# Fitting a nanobody to acylphosphatase

Let's begin on the surface of acylphosphatase, where our nanobody covers one face of a helix and the loops and strand residues around it.

The target sequence: MGKERVNFIIHGRVQGVFYRASAMEKAIELGLTGWVKNRLDKTVEVVAEGDKKQLDHLIEWCHIGPPDAYVTEVEVKWEPYIGEFKGFSVKYREN

The starting nanobody: QVQLVESGGGVVQPGRSLRLSCAASGFTFSLIAMGWYRQAPGKQRELVASISGRRGTTNYADSVKGRFTISRDNSKNTMYLQMNSLKPEDTAVYYCATDTPDDEYGVDYFHWGQGTQVTVSS

Predicted structure:
Amino acid sequence: MGKERVNFIIHGRVQGVFYRASAMEKAIELGLTGWVKNRLDKTVEVVAEGDKKQLDHLIEWCHIGPPDAYVTEVEVKWEPYIGEFKGFSVKYREN
Amino acid sequence: QVQLVESGGGVVQPGRSLRLSCAASGFTFSLIAMGWYRQAPGKQRELVASISGRRGTTNYADSVKGRFTISRDNSKNTMYLQMNSLKPEDTAVYYCATDTPDDEYGVDYFHWGQGTQVTVSS
């Protein structure tokens, strides 16, 4: 039973509503590693690694998001596992 | 630059109240979502309450609903957390945080304050 990797893009009203922070907390709860970031096109991108069952749970949560979010689409791309992450973090650009 | 300074923590008995404050600078306060997280020893940080910028929409963790109230005073650039009916389980370091979109505000923020300790014990 191997670990898997997913990249997914979340569309909707998903920035400025604590989506990234809530996704990080959900991913950590599920034992997943990776990151979440805002994109310039106003979407949120997640890259996550771990057990498929837990990744599926994270993807399921991402269709809902935190209460102030309104998610319209989640694009999912499964990728080969790399094992490159030690934890789960929010990515951002300072300055 | 973004600066977030929490205050109002302390040691109190169960059932009592505390009011936390988060003084903020370095961004347009009324447009930015803000929130309170807490981290108890040995546990991961969890969202306790949040308030959106323009809409003023609030969100609460189930464990604090009905006891905690988040608010903001844009004229003072300050966010508050009124914590009533405190329980030992509320013991944690409380952090204020921001969530800002990169292209709307010129800088992508996800910032934490330094934290303020809340201890509820008999």

We number each chain sequentially, not by an antibody scheme. At the outset, the binder's A33, Y37, S50 and D99 surround target F18, while its CDR3 loop also reaches target Q15, R20, V90 and Y92.

Every structure and every effect on binding here comes from computation, not from experiment. Each design mutates the best nanobody so far, the incumbent, and is compared with it.

## 1. A33→G

With A33→G installed, the nanobody is predicted to be an inferior binder. This CDR1 alanine rests against target F18, and with glycine the complex cannot be modelled reliably. Losing the methyl group may cost a contact or make the loop too flexible.

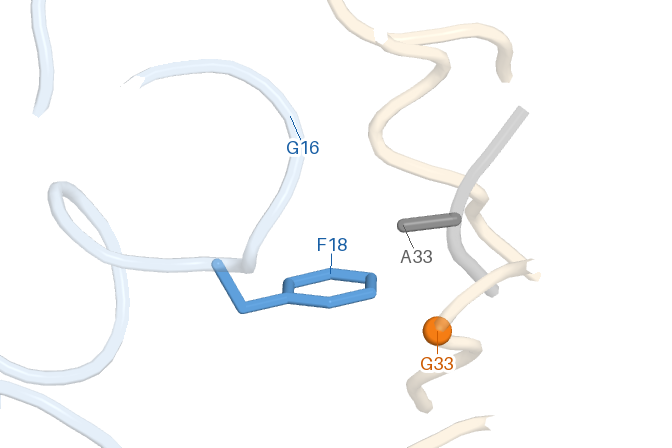
A33→G beside target G16 and F18, with the old side chain gray, the new one orange and target residues blue. In every panel, a dashed line is a polar contact in that particular model; a bond that most other predictions lack is treated as absent in the text.

## 2. F110→T

Predicted binding with F110→T worsens. The phenylalanine, in CDR3, lies against target A21, V90 and Y92, whereas the threonine variant finds no dependable placement. A small, partly polar residue probably serves this hydrophobic patch poorly.

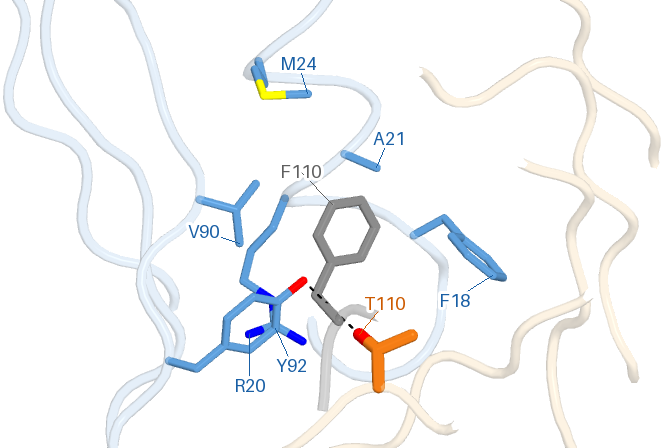
F110→T among target A21, V90 and Y92.

## 3. F110→A

After F110→A, modelled binding deteriorates, and the arrangement of the complex is again uncertain. Alanine is nonpolar, so polarity cannot be the whole story. Its methyl is presumably too short to span target A21, V90 and Y92.

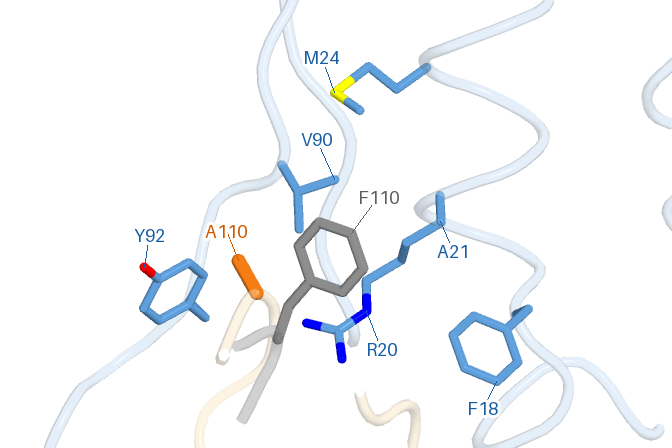
F110→A, overlaid on the incumbent's pose, near target A21, V90 and Y92.

## 4. F110→I

The computed grip of the F110→I variant tightens, and it becomes the incumbent. Isoleucine keeps target A21 and V90, adds R20, and meets Y92 through a hydrogen bond from the binder's backbone in place of packing. A branched hydrocarbon may fit here better than a flat ring.

Elsewhere, the backbone of binder D102 gains hydrogen bonds to target Q15 and K42. Binder D108 exchanges packing against target Y92 for a hydrogen bond to N38, and binder R55 loses its salt bridge to target D68.

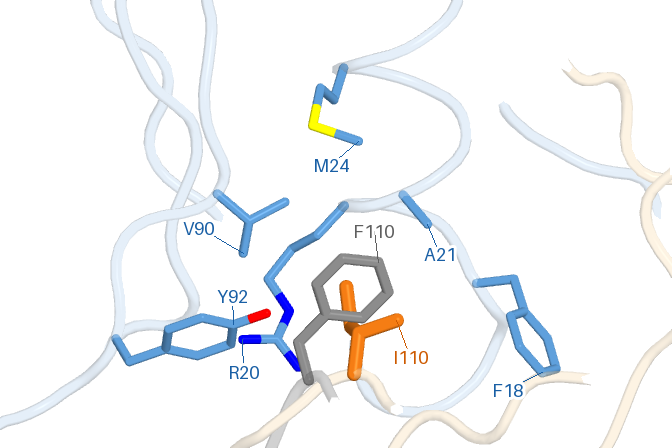
F110→I among target R20, A21, V90 and Y92.

## 5. D102→S

The D102→S variant is predicted to perform on par with the incumbent, which we keep. Serine preserves this CDR3 position's backbone hydrogen bonds to target Q15 and K42, but gives up contact with L40 and R93, salt bridge included. Those side-chain interactions appear dispensable in this design.

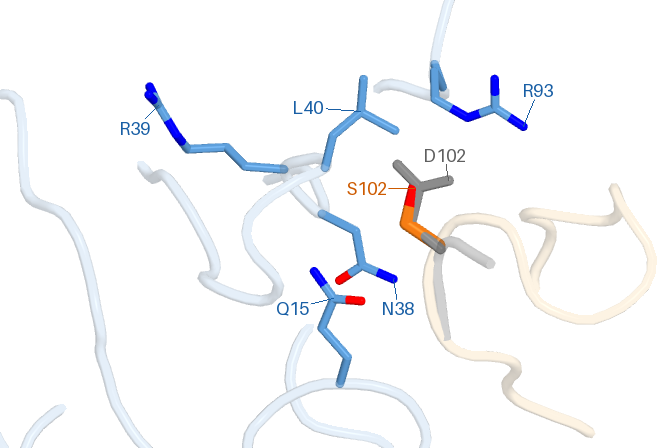
D102→S near target Q15, L40 and R93.

## 6. G35→I

With G35→I, we expect a far inferior binder. This CDR1 glycine only grazes target F18, and isoleucine leaves us without a trustworthy complex. A light contact need not mean spare room, and the added bulk likely crowds the site.

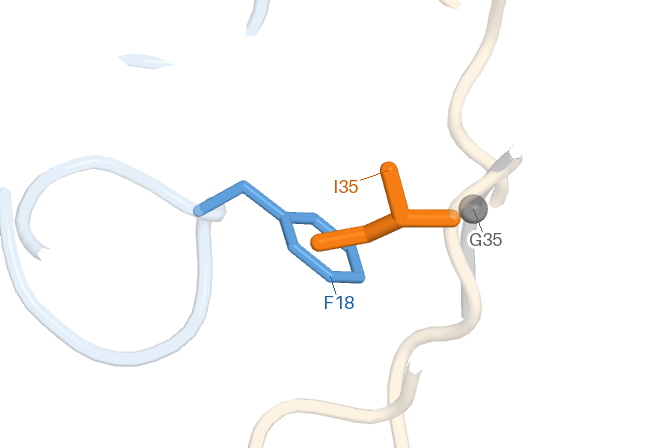
G35→I, overlaid on the incumbent's pose, beside target F18.

## 7. Y109→F

Predicted binding with Y109→F holds, and the incumbent stays. The CDR3 tyrosine leans on target Y92, while phenylalanine merely brushes R20 and Y92. The hydroxyl seems to contribute little.

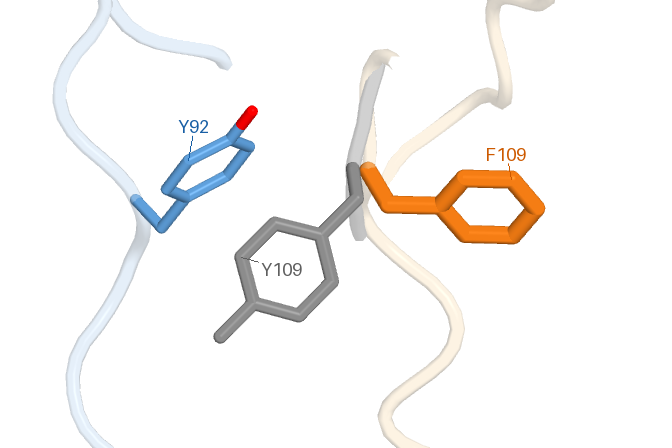
Y109→F beside target Y92.

## 8. D99→Y

After D99→Y, computed binding deteriorates sharply. Consider what this CDR3 aspartate does: it touches target G16 and F18, hydrogen-bonds to the backbone of V17 and F18, and forms a salt bridge with R20. Tyrosine yields no convincing complex, plausibly because a large neutral ring cannot replace a compact carboxylate.

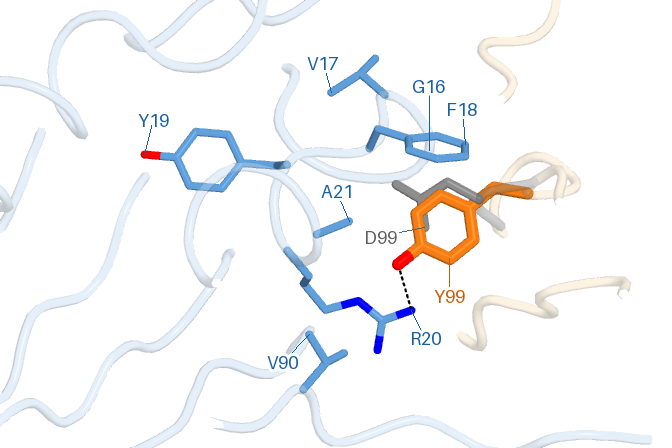
D99→Y against target G16, V17, F18 and R20.

## 9. A33→M

The modelled grip of the A33→M variant neither tightens nor loosens. In the incumbent, alanine just skims target G16 and F18; methionine reaches V17, F18 and D68. Binder S50 also gains a hydrogen bond to target D68, and binder A97 settles against target F18. The added contacts bring no clear gain, perhaps because ordering a flexible side chain has a cost. We keep alanine.

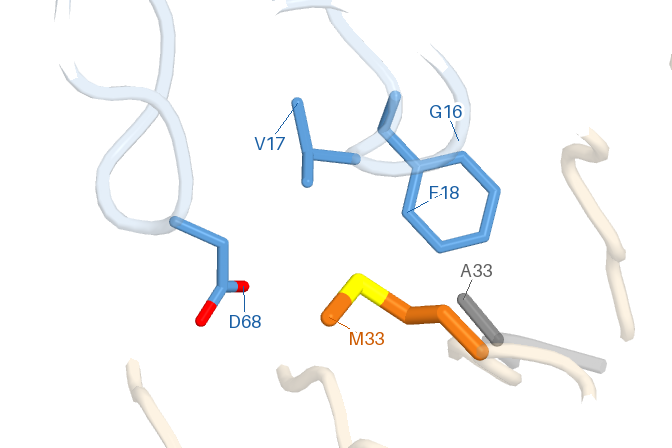
A33→M near target V17, F18 and D68.

## 10. A97→S

The A97→S variant is predicted to perform worse than the incumbent. Alanine, at the base of CDR3, makes glancing contact with target F18, and the serine variant cannot be placed with confidence. A hydroxyl may be unwelcome so near that ring.

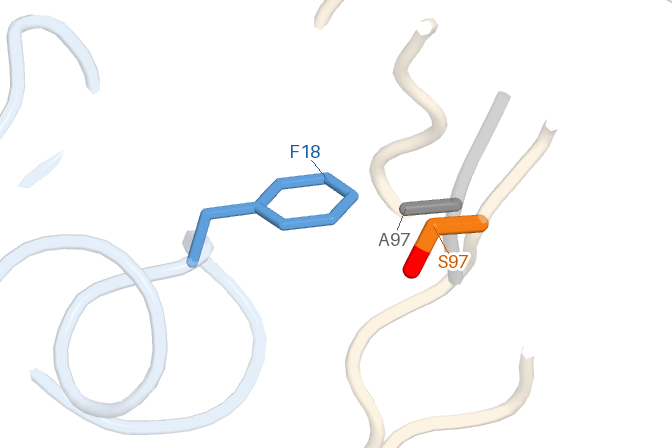
A97→S beside target F18.

## 11. P101→E

With P101→E installed, the nanobody is predicted to be a far superior binder, and we carry it forward. The CDR3 proline touches target Q15 and G16. Glutamate retains Q15 and adds a salt bridge to target K42.

Nearby, binder D99 and the backbone of binder T100 gain hydrogen bonds to the backbone of target G16, and the backbone of binder D103 bonds to target R93. Charge pairing and a better-seated loop may both contribute.

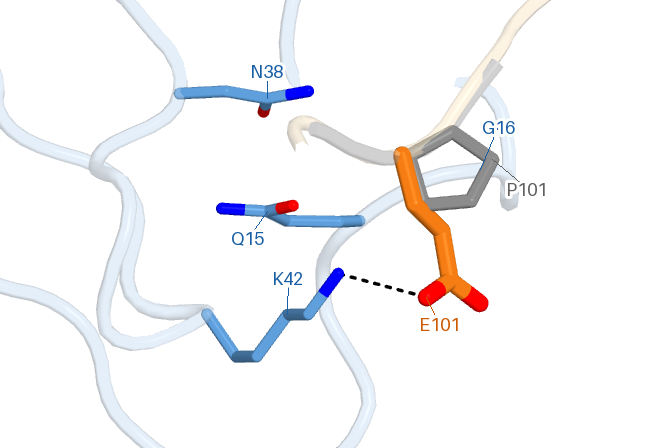
P101→E near target Q15, G16 and K42.

## 12. Y105→H

Computed binding with Y105→H worsens. Neither residue at this CDR3 position keeps steady contact with the target. Binder D102 picks up target N38 and binder E104 lets go of target L40, but these changes offer no clear explanation.

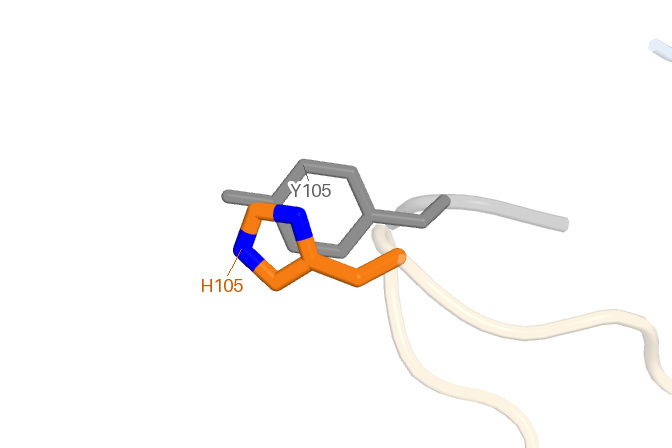
Y105→H, with no target residue close enough to draw.

## 13. D102→L

After D102→L, predicted binding deteriorates severely. Backbone hydrogen bonds to target Q15 and K42 survive, and leucine contacts N38, R39 and L40, but the R93 salt bridge and the hydrogen bond to L40's backbone disappear. The binder also shifts: its Y37 trades hydrogen bonds to target S22 for contact with A21, its Q44 leaves target E29 for the backbone of F88, and its A33 meets target F18.

Remember that serine loses the salt bridge harmlessly in an earlier incumbent. Leucine's greasy bulk and the shift may therefore matter more than the missing charge.

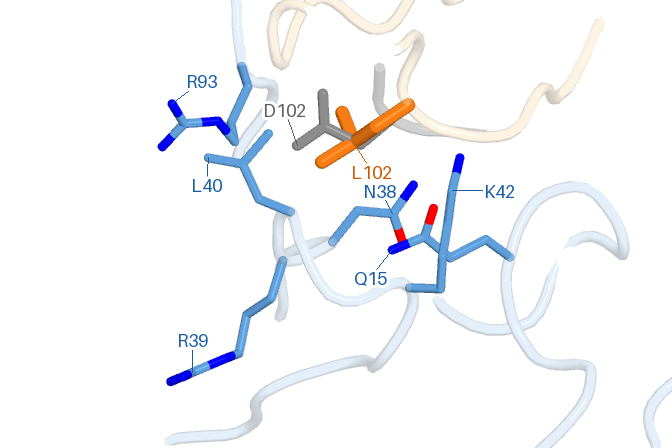
D102→L among target N38, R39, L40 and R93.

## 14. D99→K

The modelled grip of the D99→K variant loosens drastically. By now the aspartate bonds to the target backbone at G16, V17 and F18, besides pairing with R20. Lysine gives no reliable complex, probably because it cannot accept those hydrogen bonds and brings positive charge toward an arginine.

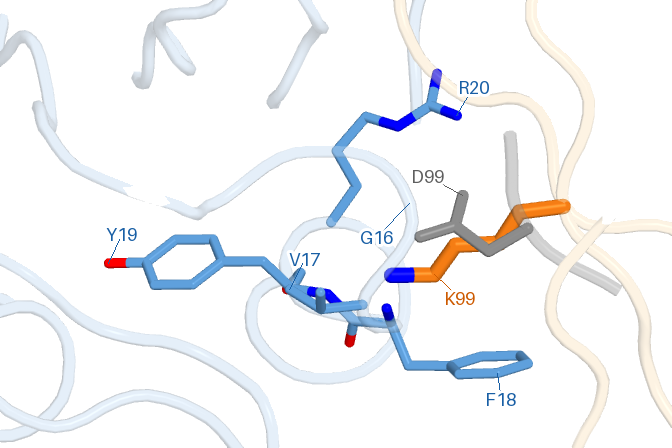
D99→K, overlaid on the incumbent's pose, near target G16, V17, F18 and R20.

## 15. T100→P

The T100→P variant is predicted to outperform the incumbent, and replaces it. Proline has no amide hydrogen, and the backbone hydrogen bond to target G16 is lost, while those to R20 and N38 remain. Binder D102 gains contact with target N38, and the backbone of binder D108 bonds to target R20. The ring may hold CDR3 in a favorable shape.

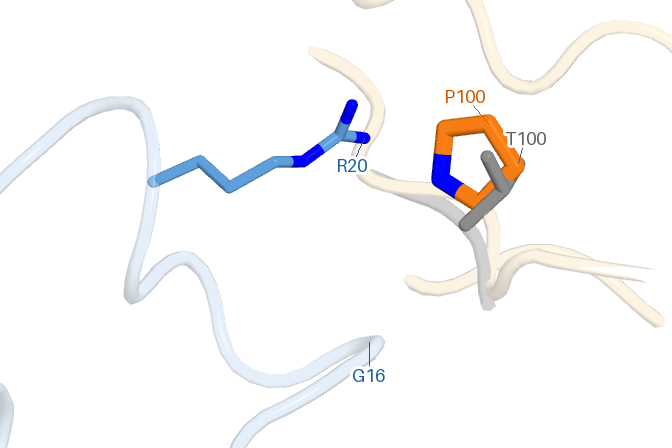
T100→P beside target G16 and R20.

## 16. I110→W

With I110→W, we expect a much inferior binder. Isoleucine nestles against target R20, A21 and V90, its backbone bonded to Y92, whereas tryptophan produces no credible arrangement. Its double ring is probably more than this patch can accommodate.

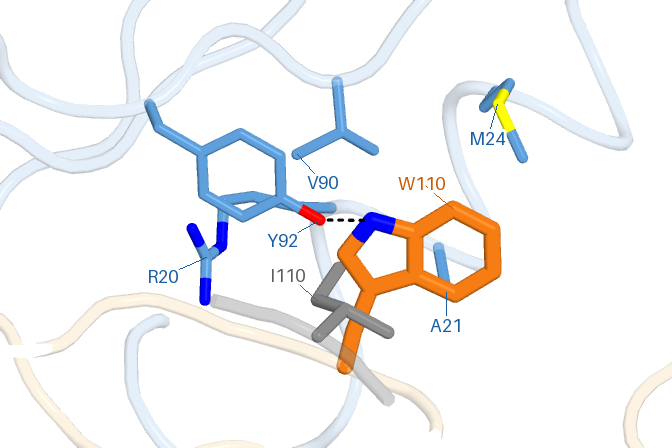
I110→W among target R20, A21, V90 and Y92.

## 17. Y105→E

Predicted binding with Y105→E worsens greatly. Neither side chain touches the target consistently, so contacts do not explain it. Since histidine also fares worse, tyrosine may help support the loop's own structure.

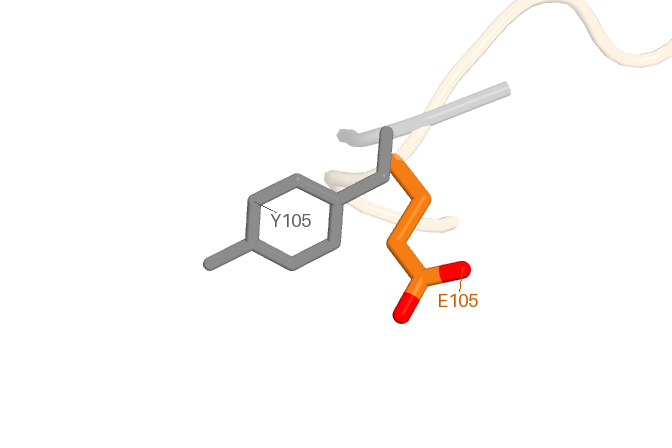
Y105→E, with no target residue near enough to show.

## What this target wants

The best design carries T100→P + P101→E + F110→I and is predicted to bind far better than the starting nanobody.

Its sequence: QVQLVESGGGVVQPGRSLRLSCAASGFTFSLIAMGWYRQAPGKQRELVASISGRRGTTNYADSVKGRFTISRDNSKNTMYLQMNSLKPEDTAVYYCATDPEDDEYGVDYIHWGQGTQVTVSS

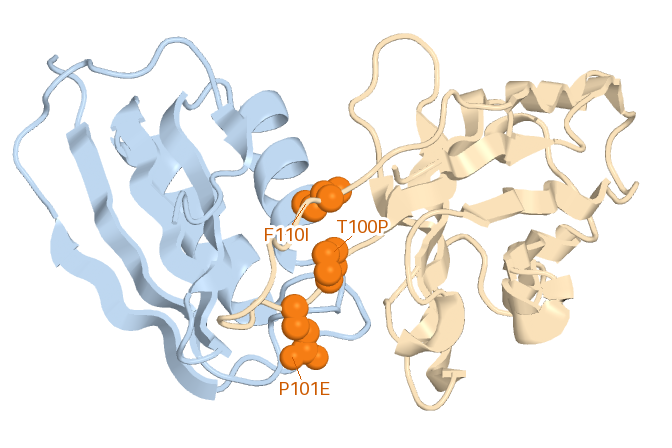
The final complex, with the target pale blue, the binder pale orange and the side chains of T100→P + P101→E + F110→I as orange spheres.

So what do we take away? The predictions favor a CDR3 that brings acidic side chains to the target's basic ones: binder D99 and D108 to target R20, and binder E101 to target K42. D99 looks especially important, since its short carboxylate also engages the target's backbone. Binder position 102 suits aspartate, with serine tolerated where tried. Proline is favored at 100 although replacing it helps at 101, so any benefit of rigidity seems to depend on its location.

They also favor a medium-sized, branched hydrophobic residue at binder position 110, against target A21 and V90. Around target F18, the binder does well to keep G35 and A97 small and free of polar side chains, with alanine or methionine at 33. In the confidently modelled final complex, framework residues Y37, Q44 and R45 meet the target helix, though no mutation tests them.

Finally, the predictions argue against glycine at binder position 33, bulk at 35, a hydroxyl at 97, an aromatic or positive residue at 99, leucine at 102, and a small or oversized residue at 110. They also favor keeping Y105, even though it makes no steady contact with the target.